Researcher: The target is a CRISPR type III-associated domain protein from a Chloroflexota bacterium: MSTYYLKLVLGSDAAFGRGDGVASLVDAEVQHDELGCPYLRGRALKGILVNECAEILAALSGPAQERWADSAQRLFGCPGSDAQAEARLAVGDARLPEDLRQAIAQDIRDERLTRAQVLETLTTVRHQTAMEASGVPRPHTLRAIRVVIRGTSFWARLDLADGDPKKRADDLALLAACVKAFRRAGTGRNRGLGKLSAELLDETGTALQPDPFQLFRTEVLPCTP
The starting design is a 63-residue minibinder: MSEEEFDEIVEEIYEYLKKKPSFTMDSIYGFVAYFLLRYKGMKYNEEVVDRLAEKLKKKYEKQ

Structure prediction before any mutation:
Amino acid sequence: MSTYYLKLVLGSDAAFGRGDGVASLVDAEVQHDELGCPYLRGRALKGILVNECAEILAALSGPAQERWADSAQRLFGCPGSDAQAEARLAVGDARLPEDLRQAIAQDIRDERLTRAQVLETLTTVRHQTAMEASGVPRPHTLRAIRVVIRGTSFWARLDLADGDPKKRADDLALLAACVKAFRRAGTGRNRGLGKLSAELLDETGTALQPDPFQLFRTEVLPCTP
Amino acid sequence: MSEEEFDEIVEEIYEYLKKKPSFTMDSIYGFVAYFLLRYKGMKYNEEVVDRLAEKLKKKYEKQ
């Protein structure tokens, strides 16, 4: 098992939705942990990588498509079966940097701040005009949504199972390509939310050497993105 | 907020961060927003946080 990191930096505010109907003072709430810190679940993060991968594969043809489809199946598993049990890539939650989380945890232990106040520190509430299904604004309505503030960084641990070195090199190259394509997370994309930069790093948090994306690029980029 | 007030807060945040042996530049925006609420009672304001974070980044670049 080899460890990598996915580092995300928000380029715009982001709506990391909870997906449930928990009552709150806002109409749409962000996912947050026991400290009140916003985060993106590893399953959501993996789903984004899978979607980027599918778009990359759709742009390929011939032997290249077969090779990289095989790599995608190793990384993410097959749909509709024990896919997670067979997937070679494990994706952890994307969380705030450890130094910030430790400072927050200490202040909660010291009863200097509550979890609700922590959430208020790292998020803001936006008011948006509610829209009818027709696309016409509803009169006299604003929806309150909570978003994670831009400039915020997130780290997710990635674990890649060991195996045949040639296949492993392909798997890492494809993963790097998916990360290069990864530019948005959360909801509200049509409203400018969720822009980010993503970077694949080694276990020490440093750029990979040699760059695994270069292997993928030499096979693919001269044809199409 | 005046330029003098921004500079004073930047110095306070800088002294606070110096006490964090594991602090990283990746955390600047988070720490600025956090410091403002915890120590100044200020809720998030994008212009204030951006201004302070930029001033802090420049301060670290001159080391």
């Amino acid at each position: 098992m080899s460890t990598y990191y996915l580092k995300l930096v928000l380029g715009s505010d982001a709506a990391f939705g909870r997906g449930d109907g928990v009552a709150s003072l806002v109409d749409a709430e962000v996912q947050h942990d026991e400290l009140g810190c916003p985060y993106l679940r590893g399953r959501a993060l993996k789903g984004i990588l899978v979607n980027e991968c599918a778009e990359i594969l759709a742009a390929l043809s011939g032997p290249a498509q077969e090779r990289w489809a095989d790599s995608a199946q190793r990384l993410f598993g097959c749909p509709g079966s024990d896919a997670q049990a067979e997937a070679r890539l494990a994706v952890g939650d994307a969380r705030l940097p450890e130094d910030l989380r430790q400072a927050i945890a200490q202040d909660i232990r010291d009863e200097r701040l509550t979890r609700a106040q922590v959430l208020e520190t790292l998020t803001t509430v936006r008011h948006q005009t509610a829209m009818e299904a027709s696309g016409v604004p509803r009169p006299h309505t604003l929806r309150a949504i909570r978003v994670v503030i831009r400039g915020t960084s997130f780290w997710a641990r990635l674990d890649l199972a060991d195996g045949d070195p040639k296949k492993r090199a392909d798997d890492l190259a494809l993963l790097a390509a998916c990360v290069k394509a990864f530019r948005r997370a959360g909801t509200g994309r049509n409203r400018g939310l969720g822009k980010l930069s993503a970077e694949l790093l080694d276990e020490t948090g440093t750029a990979l050497q040699p760059d695994p994306f270069q292997l993928f690029r030499t096979e693919v980029l001269p044809c199409t993105p | 907020m005046s330029e003098e007030e921004f500079d004073e807060i930047v110095e306070e945040i800088y002294e606070y961060l110096k006490k964090k042996p594991s602090f990283t530049m990746d955390s600047i925006y988070g720490f600025v927003a956090y410091f403002l609420l915890r120590y100044k009672g200020m809720k998030y304001n994008e212009e204030v946080v951006d201004r302070l974070a930029e001033k802090l980044k420049k301060k670290y670049e001159k080391q």
Where do they meet?

Modeller: Binder helix 2 lies across the target's L100, A103, I104, L113 and T121, bordered by acidic D99 and D107. Its first turn reaches target K7 and S153, while the following loop and helix 3 approach T124, I149 and R150. All structures and outcomes here are computed estimates, not measurements. Each candidate is compared with the baseline, the best design so far.

Researcher: Should the binder change Y44->M go into affinity maturation?

Modeller: Yes; it is predicted to boost binding greatly, and enters the baseline. In the loop after helix 2, Y44 packs against target T124 and I149. Methionine keeps I149, while binder E46 gains packing there and a salt bridge to R126, though it nears acidic D13. A slimmer, flexible side chain may let this region settle more snugly.

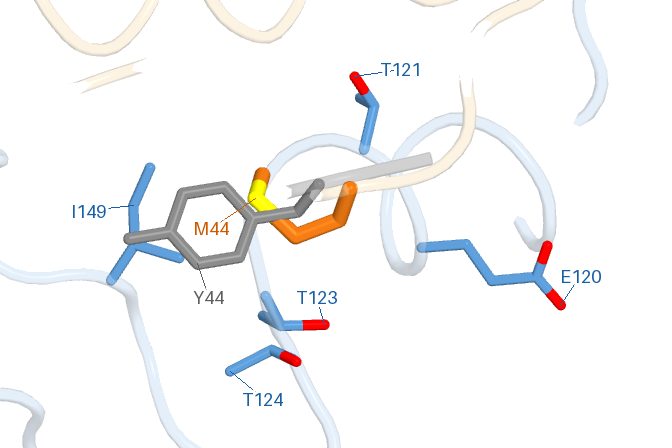
Y44->M near target T124 and I149, with the old side chain gray, the new one orange and target residues blue. These views use one predicted model apiece and draw its polar contacts as dashes; the text counts only contacts that most of the models share.

Researcher: After F23->Y with E46->S, does the binder hold on more or less tightly?

Modeller: Far less tightly, the prediction suggests, and no reliable bound arrangement emerges. Loop residue F23 only grazes target D99, whereas E46, in helix 3, forms salt bridges with R126 and R150. Losing that charge is the likelier cause, but the paired changes cannot be separated.

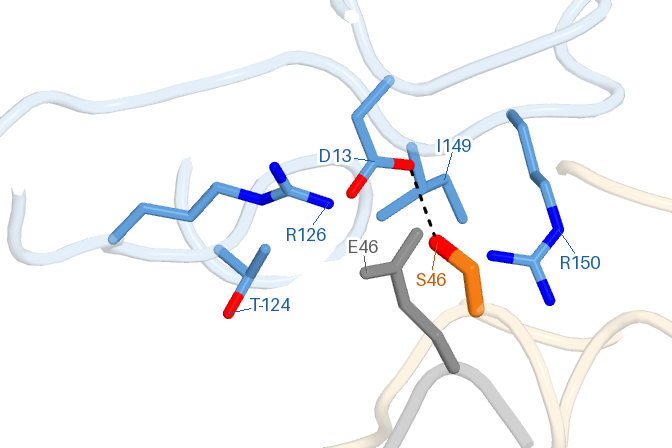
E46->S with target D13, R126, I149 and R150.

Researcher: Tell me what S22->E does to affinity.

Modeller: It raises predicted affinity, so we keep it. The serine in this loop hardly reaches target D99, and glutamate only brushes D99 and Q102. Binder D26 also loses packing on K7, and E46 its bridge to R126. The contacts don't explain the gain.

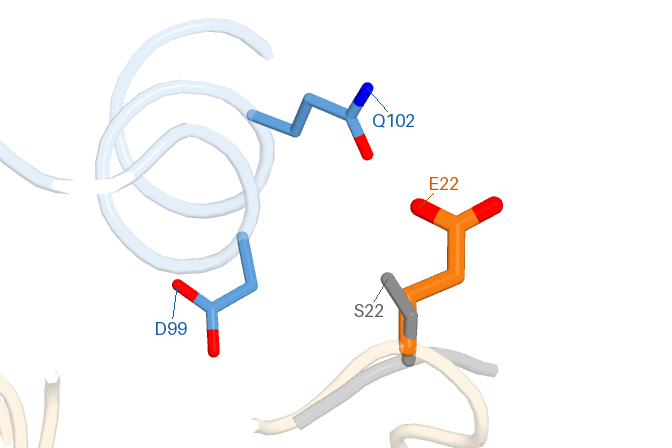
S22->E beside target D99 and Q102.

Researcher: I'm thinking about L37->R. Is it worth it?

Modeller: Probably not; binding is predicted to fall. L37, on helix 2, rests against target Q117 and T121. Arginine keeps T121 and forms a salt bridge with E120, but gives up Q117, and neighbouring binder R38 stops packing on D107. An exposed ion pair may not repay the loss of close nonpolar packing.

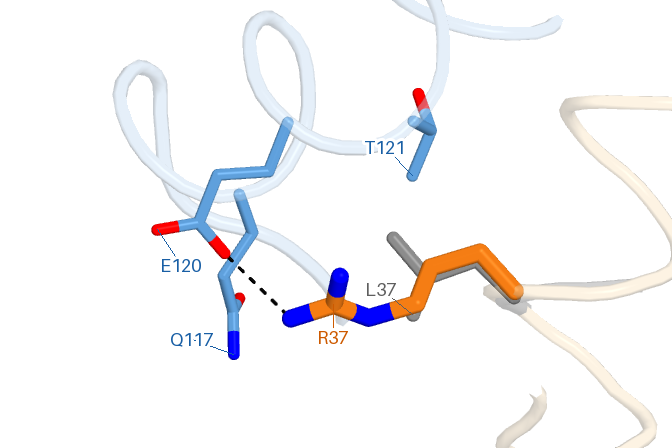
L37->R with target Q117, E120 and T121.

Researcher: Relative to the baseline, would Y29->H with Y34->I raise or lower binding?

Modeller: Raise it, by prediction, and both are carried forward. They sit on helix 2, where H29 lies against target G151 as tyrosine did. I34 gives up tyrosine's hydrogen bond to D107 and contact with L100, keeps I104 and L113, and adds T121. New hydrogen bonds join binder A33's backbone to T121, and E46 to R150's backbone. Smaller side chains may seat the helix closer, though neither change can be credited alone.

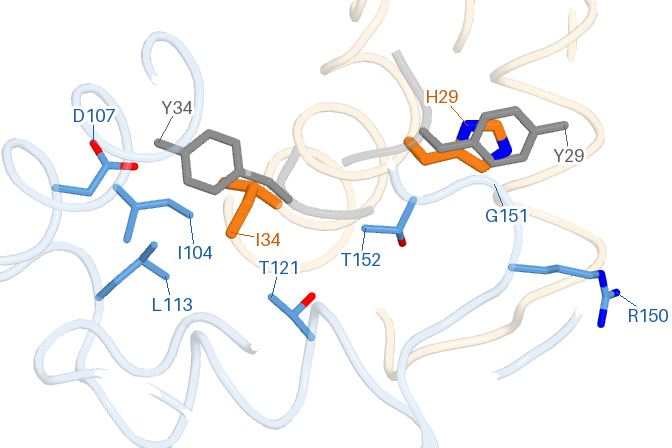
Y34->I and Y29->H with target I104, L113, T121 and G151.

Researcher: Do S27->I and F31->I belong in the maturation round together?

Modeller: No; they are expected to undermine binding severely, and the model cannot place the binder with confidence. On helix 2, S27 hydrogen-bonds to target D99, and F31 covers D99, L100 and A103. Isoleucine offers neither a hydroxyl nor a broad ring, so either loss could matter.

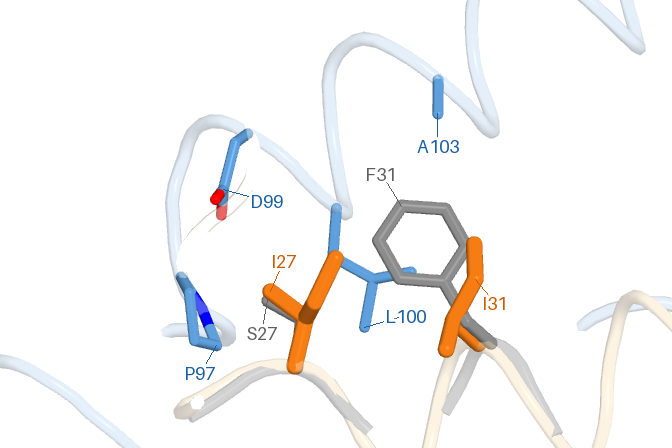
S27->I and F31->I near target D99, L100 and A103.

Researcher: With F31->Y alone, is the grip stronger or weaker?

Modeller: Apparently neither; predicted binding is about the same, so F31 stays. Tyrosine still packs on target L100 and A103 and adds hydrogen bonding to D99, but binder I34 loses L113 and T121. The gains may offset the losses, and a new hydrogen bond often just replaces one to water.

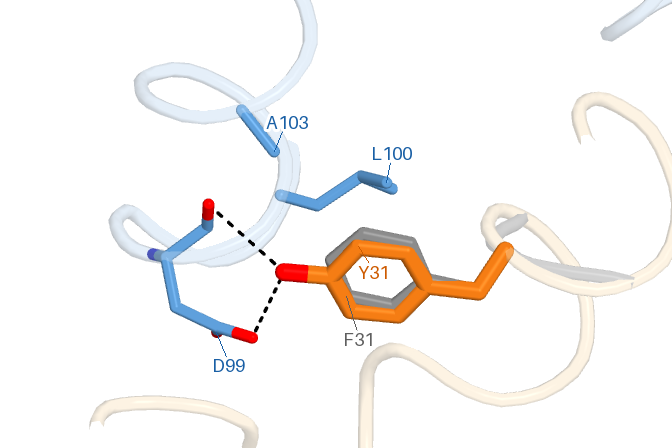
F31->Y against target D99, L100 and A103.

Researcher: What do D26->N and R38->A together do to affinity?

Modeller: They lower the modelled affinity. Near the start of helix 2, asparagine keeps the backbone hydrogen bond to target S153, but reduces the K7 salt bridge to a hydrogen bond and loses W155. At the far end, alanine retains only L113, dropping the D107 salt bridge, although binder Y39 picks up R112. Either lost charge could contribute.

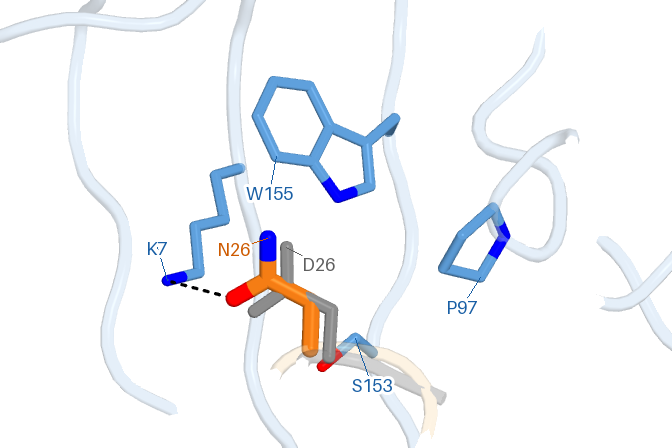
D26->N with target K7, S153 and W155.

Researcher: Is M44->Y, returning to the starting residue, worthwhile?

Modeller: Probably not; a large fall in binding is predicted. Both residues pack on target T124 and I149 here, but with tyrosine, binder A33 loses its hydrogen bond to T121, R38 its packing on D107, and E46 its packing on I149. The rigid ring seems to disturb the surrounding fit, consistent with the earlier swap.

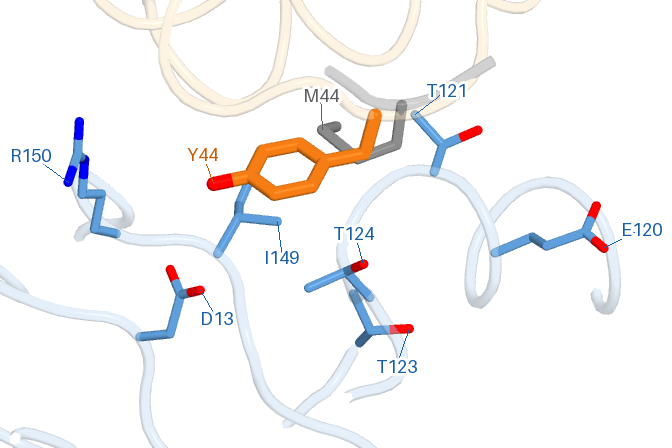
M44->Y near target T121, T124 and I149.

Researcher: Would E22->N with Y39->F be expected to raise or lower binding?

Modeller: Raise it, most likely, and both join the baseline. Position 22 only skims target D99 before and after, and neither ring at 39, on helix 2, makes lasting contact with the target. The contacts offer no explanation, and we cannot tell which change helps.

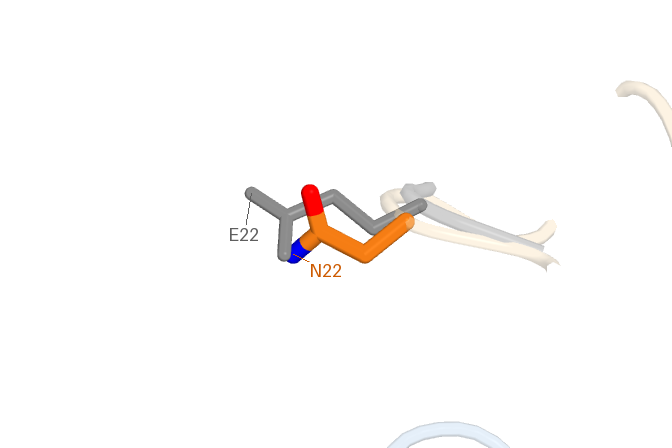
E22->N, with no target residue close enough to draw.

Researcher: Should R38->S go forward for maturation?

Modeller: No; it is predicted to weaken binding sharply. R38 packs along target D107, R112 and L113 and forms a salt bridge with D107. Serine scarcely reaches any of them. With this change isolated, arginine's length and charge appear to outweigh any repulsion from nearby R112.

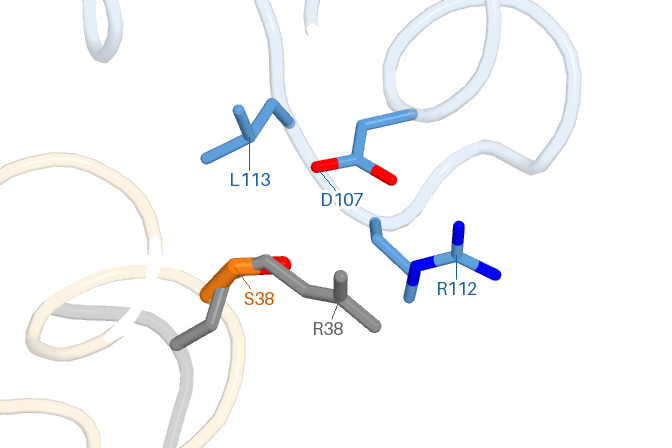
R38->S with target D107, R112 and L113.

Researcher: After G30->D, does the binder bind more or less avidly?

Modeller: Much less avidly in the model, which finds no dependable placement. G30, on helix 2, faces target L100 and L122, making only faint contact. That probably reflects a tight space: aspartate would force both bulk and charge against nonpolar side chains.

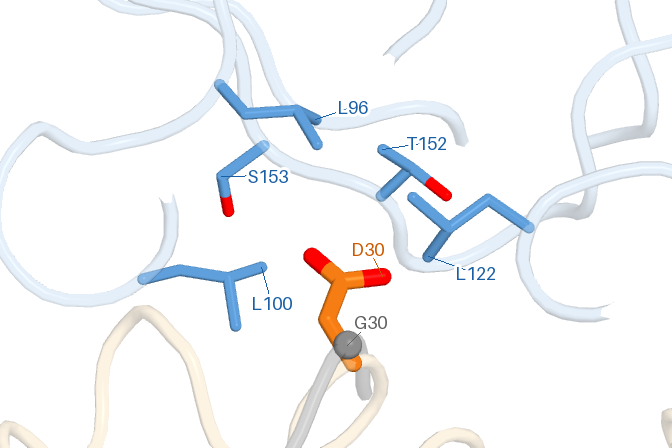
G30->D near target L96, L100 and L122.

Researcher: Tell me how F23->N with F31->G affects affinity.

Modeller: It lowers predicted affinity steeply. Position 23 remains marginal to target D99, but glycine at 31 gives up the packing on D99, L100 and A103, and binder T24 stops packing on D99 too. The missing ring is the obvious suspect, though glycine can also destabilize a helix, and F23 may support the binder's fold.

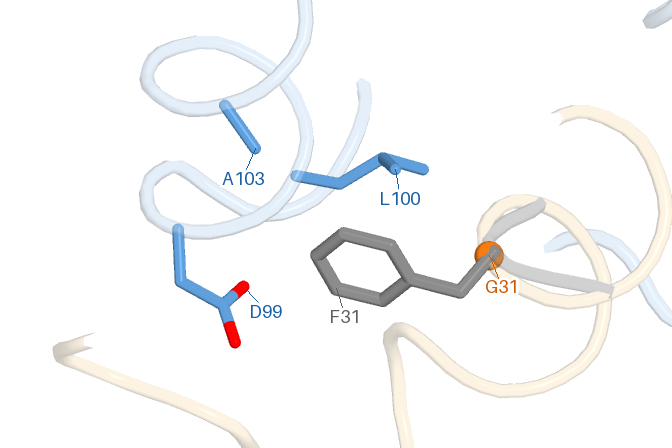
F31->G opposite target D99, L100 and A103.

Researcher: How about L37->I with E46->D? Worth it?

Modeller: Probably not; weaker binding is expected. I37 keeps leucine's contacts with target Q117 and T121. D46 still pairs with R150 and adds R126, but loses packing on T124 and R150 and the hydrogen bond to R150's backbone. Glutamate's reach may matter as well as its charge, though isoleucine could share the blame.

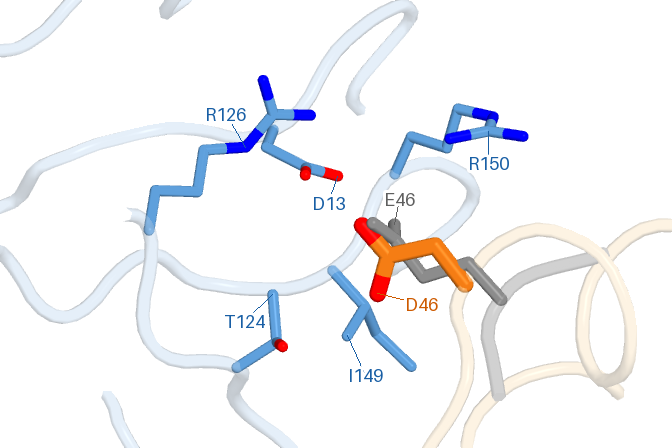
E46->D with target T124, R126, I149 and R150.

Researcher: Against the baseline, which way would F31->L move binding?

Modeller: Down, according to the prediction. Leucine holds target L100 but loses D99 and A103, and binder S27's new contact with L100 evidently doesn't compensate. Since tyrosine is tolerated, this patch seems to need the breadth of an aromatic ring.

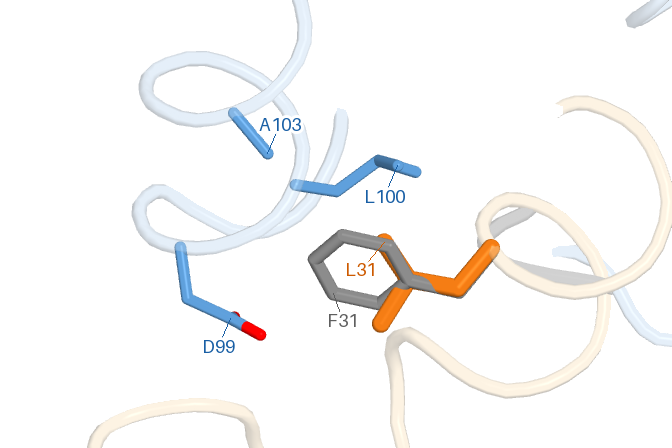
F31->L with target D99, L100 and A103.

Researcher: Should E47->G be included in maturation?

Modeller: It is optional; predicted binding is essentially unaffected, and the baseline keeps E47. This helix 3 position is only at the fringe of target R150 with either residue, so its charge probably contributes little.

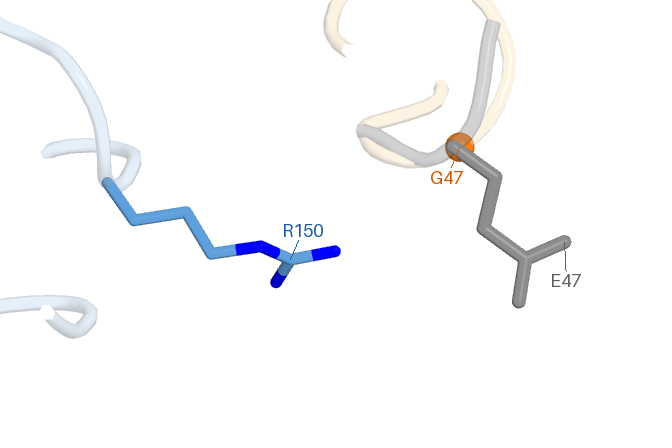
E47->G near target R150.

Researcher: After N22->H, is binding tighter or looser?

Modeller: Apparently neither; computed binding hardly moves, so N22 stays. Histidine, like asparagine, only grazes target D99 from the loop, leaving little direct interaction to gain or lose.

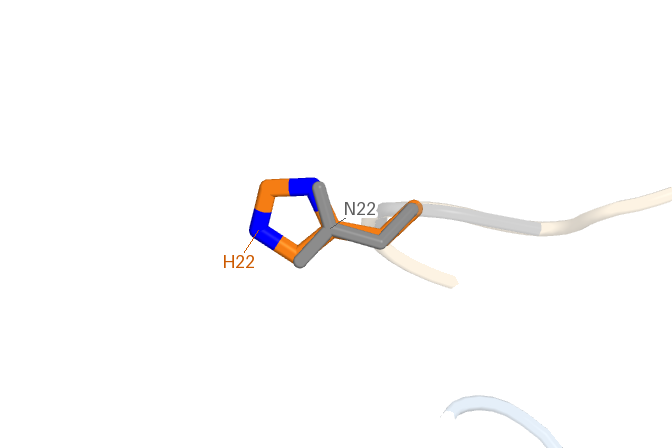
N22->H, with no target residue near enough to show.

Researcher: Which design comes out best overall?

Modeller: The one carrying S22->N, Y29->H, Y34->I, Y39->F and Y44->M. It is predicted to bind far better than the start, with a confidently modelled interface.
Its sequence is: MSEEEFDEIVEEIYEYLKKKPNFTMDSIHGFVAIFLLRFKGMKMNEEVVDRLAEKLKKKYEKQ

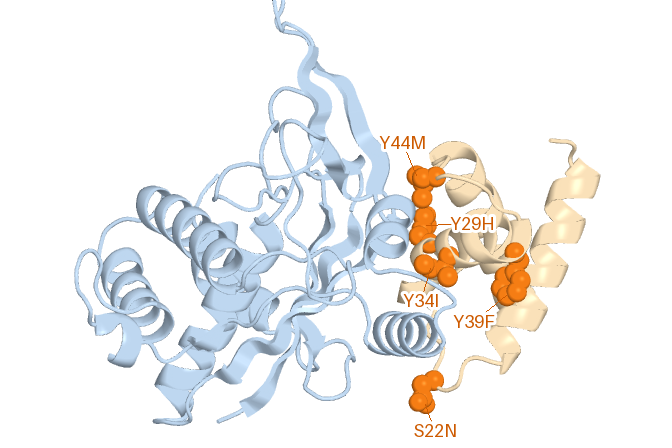
The final complex, with the target pale blue, the binder pale orange and side chains that differ from the start as orange spheres.

Researcher: So what does this target want from a binder?

Modeller: The predictions favor a closely seated helix with a nonpolar centre. That means an aromatic ring at binder 31 over target L100 and A103, glycine at 30, leucine at 37 against Q117 and T121, and flexible methionine at 44 beside T124 and I149. I34, against I104 and L113, and H29, against G151, are favored as a pair.

Around that centre, they favor complementary charge with enough reach, most clearly binder R38 to target D107. The modelled interface also pairs binder D26 with K7 and E46 and D50 with R150, while T24 and S27 hydrogen-bond to D99, though none of these is tested alone.

They argue against aspartate at 30, arginine at 37, tyrosine at 44, and cutting back the side chain at 31 or 38. An added salt bridge or hydrogen bond brings no predicted gain in the candidates where it comes at the cost of packing.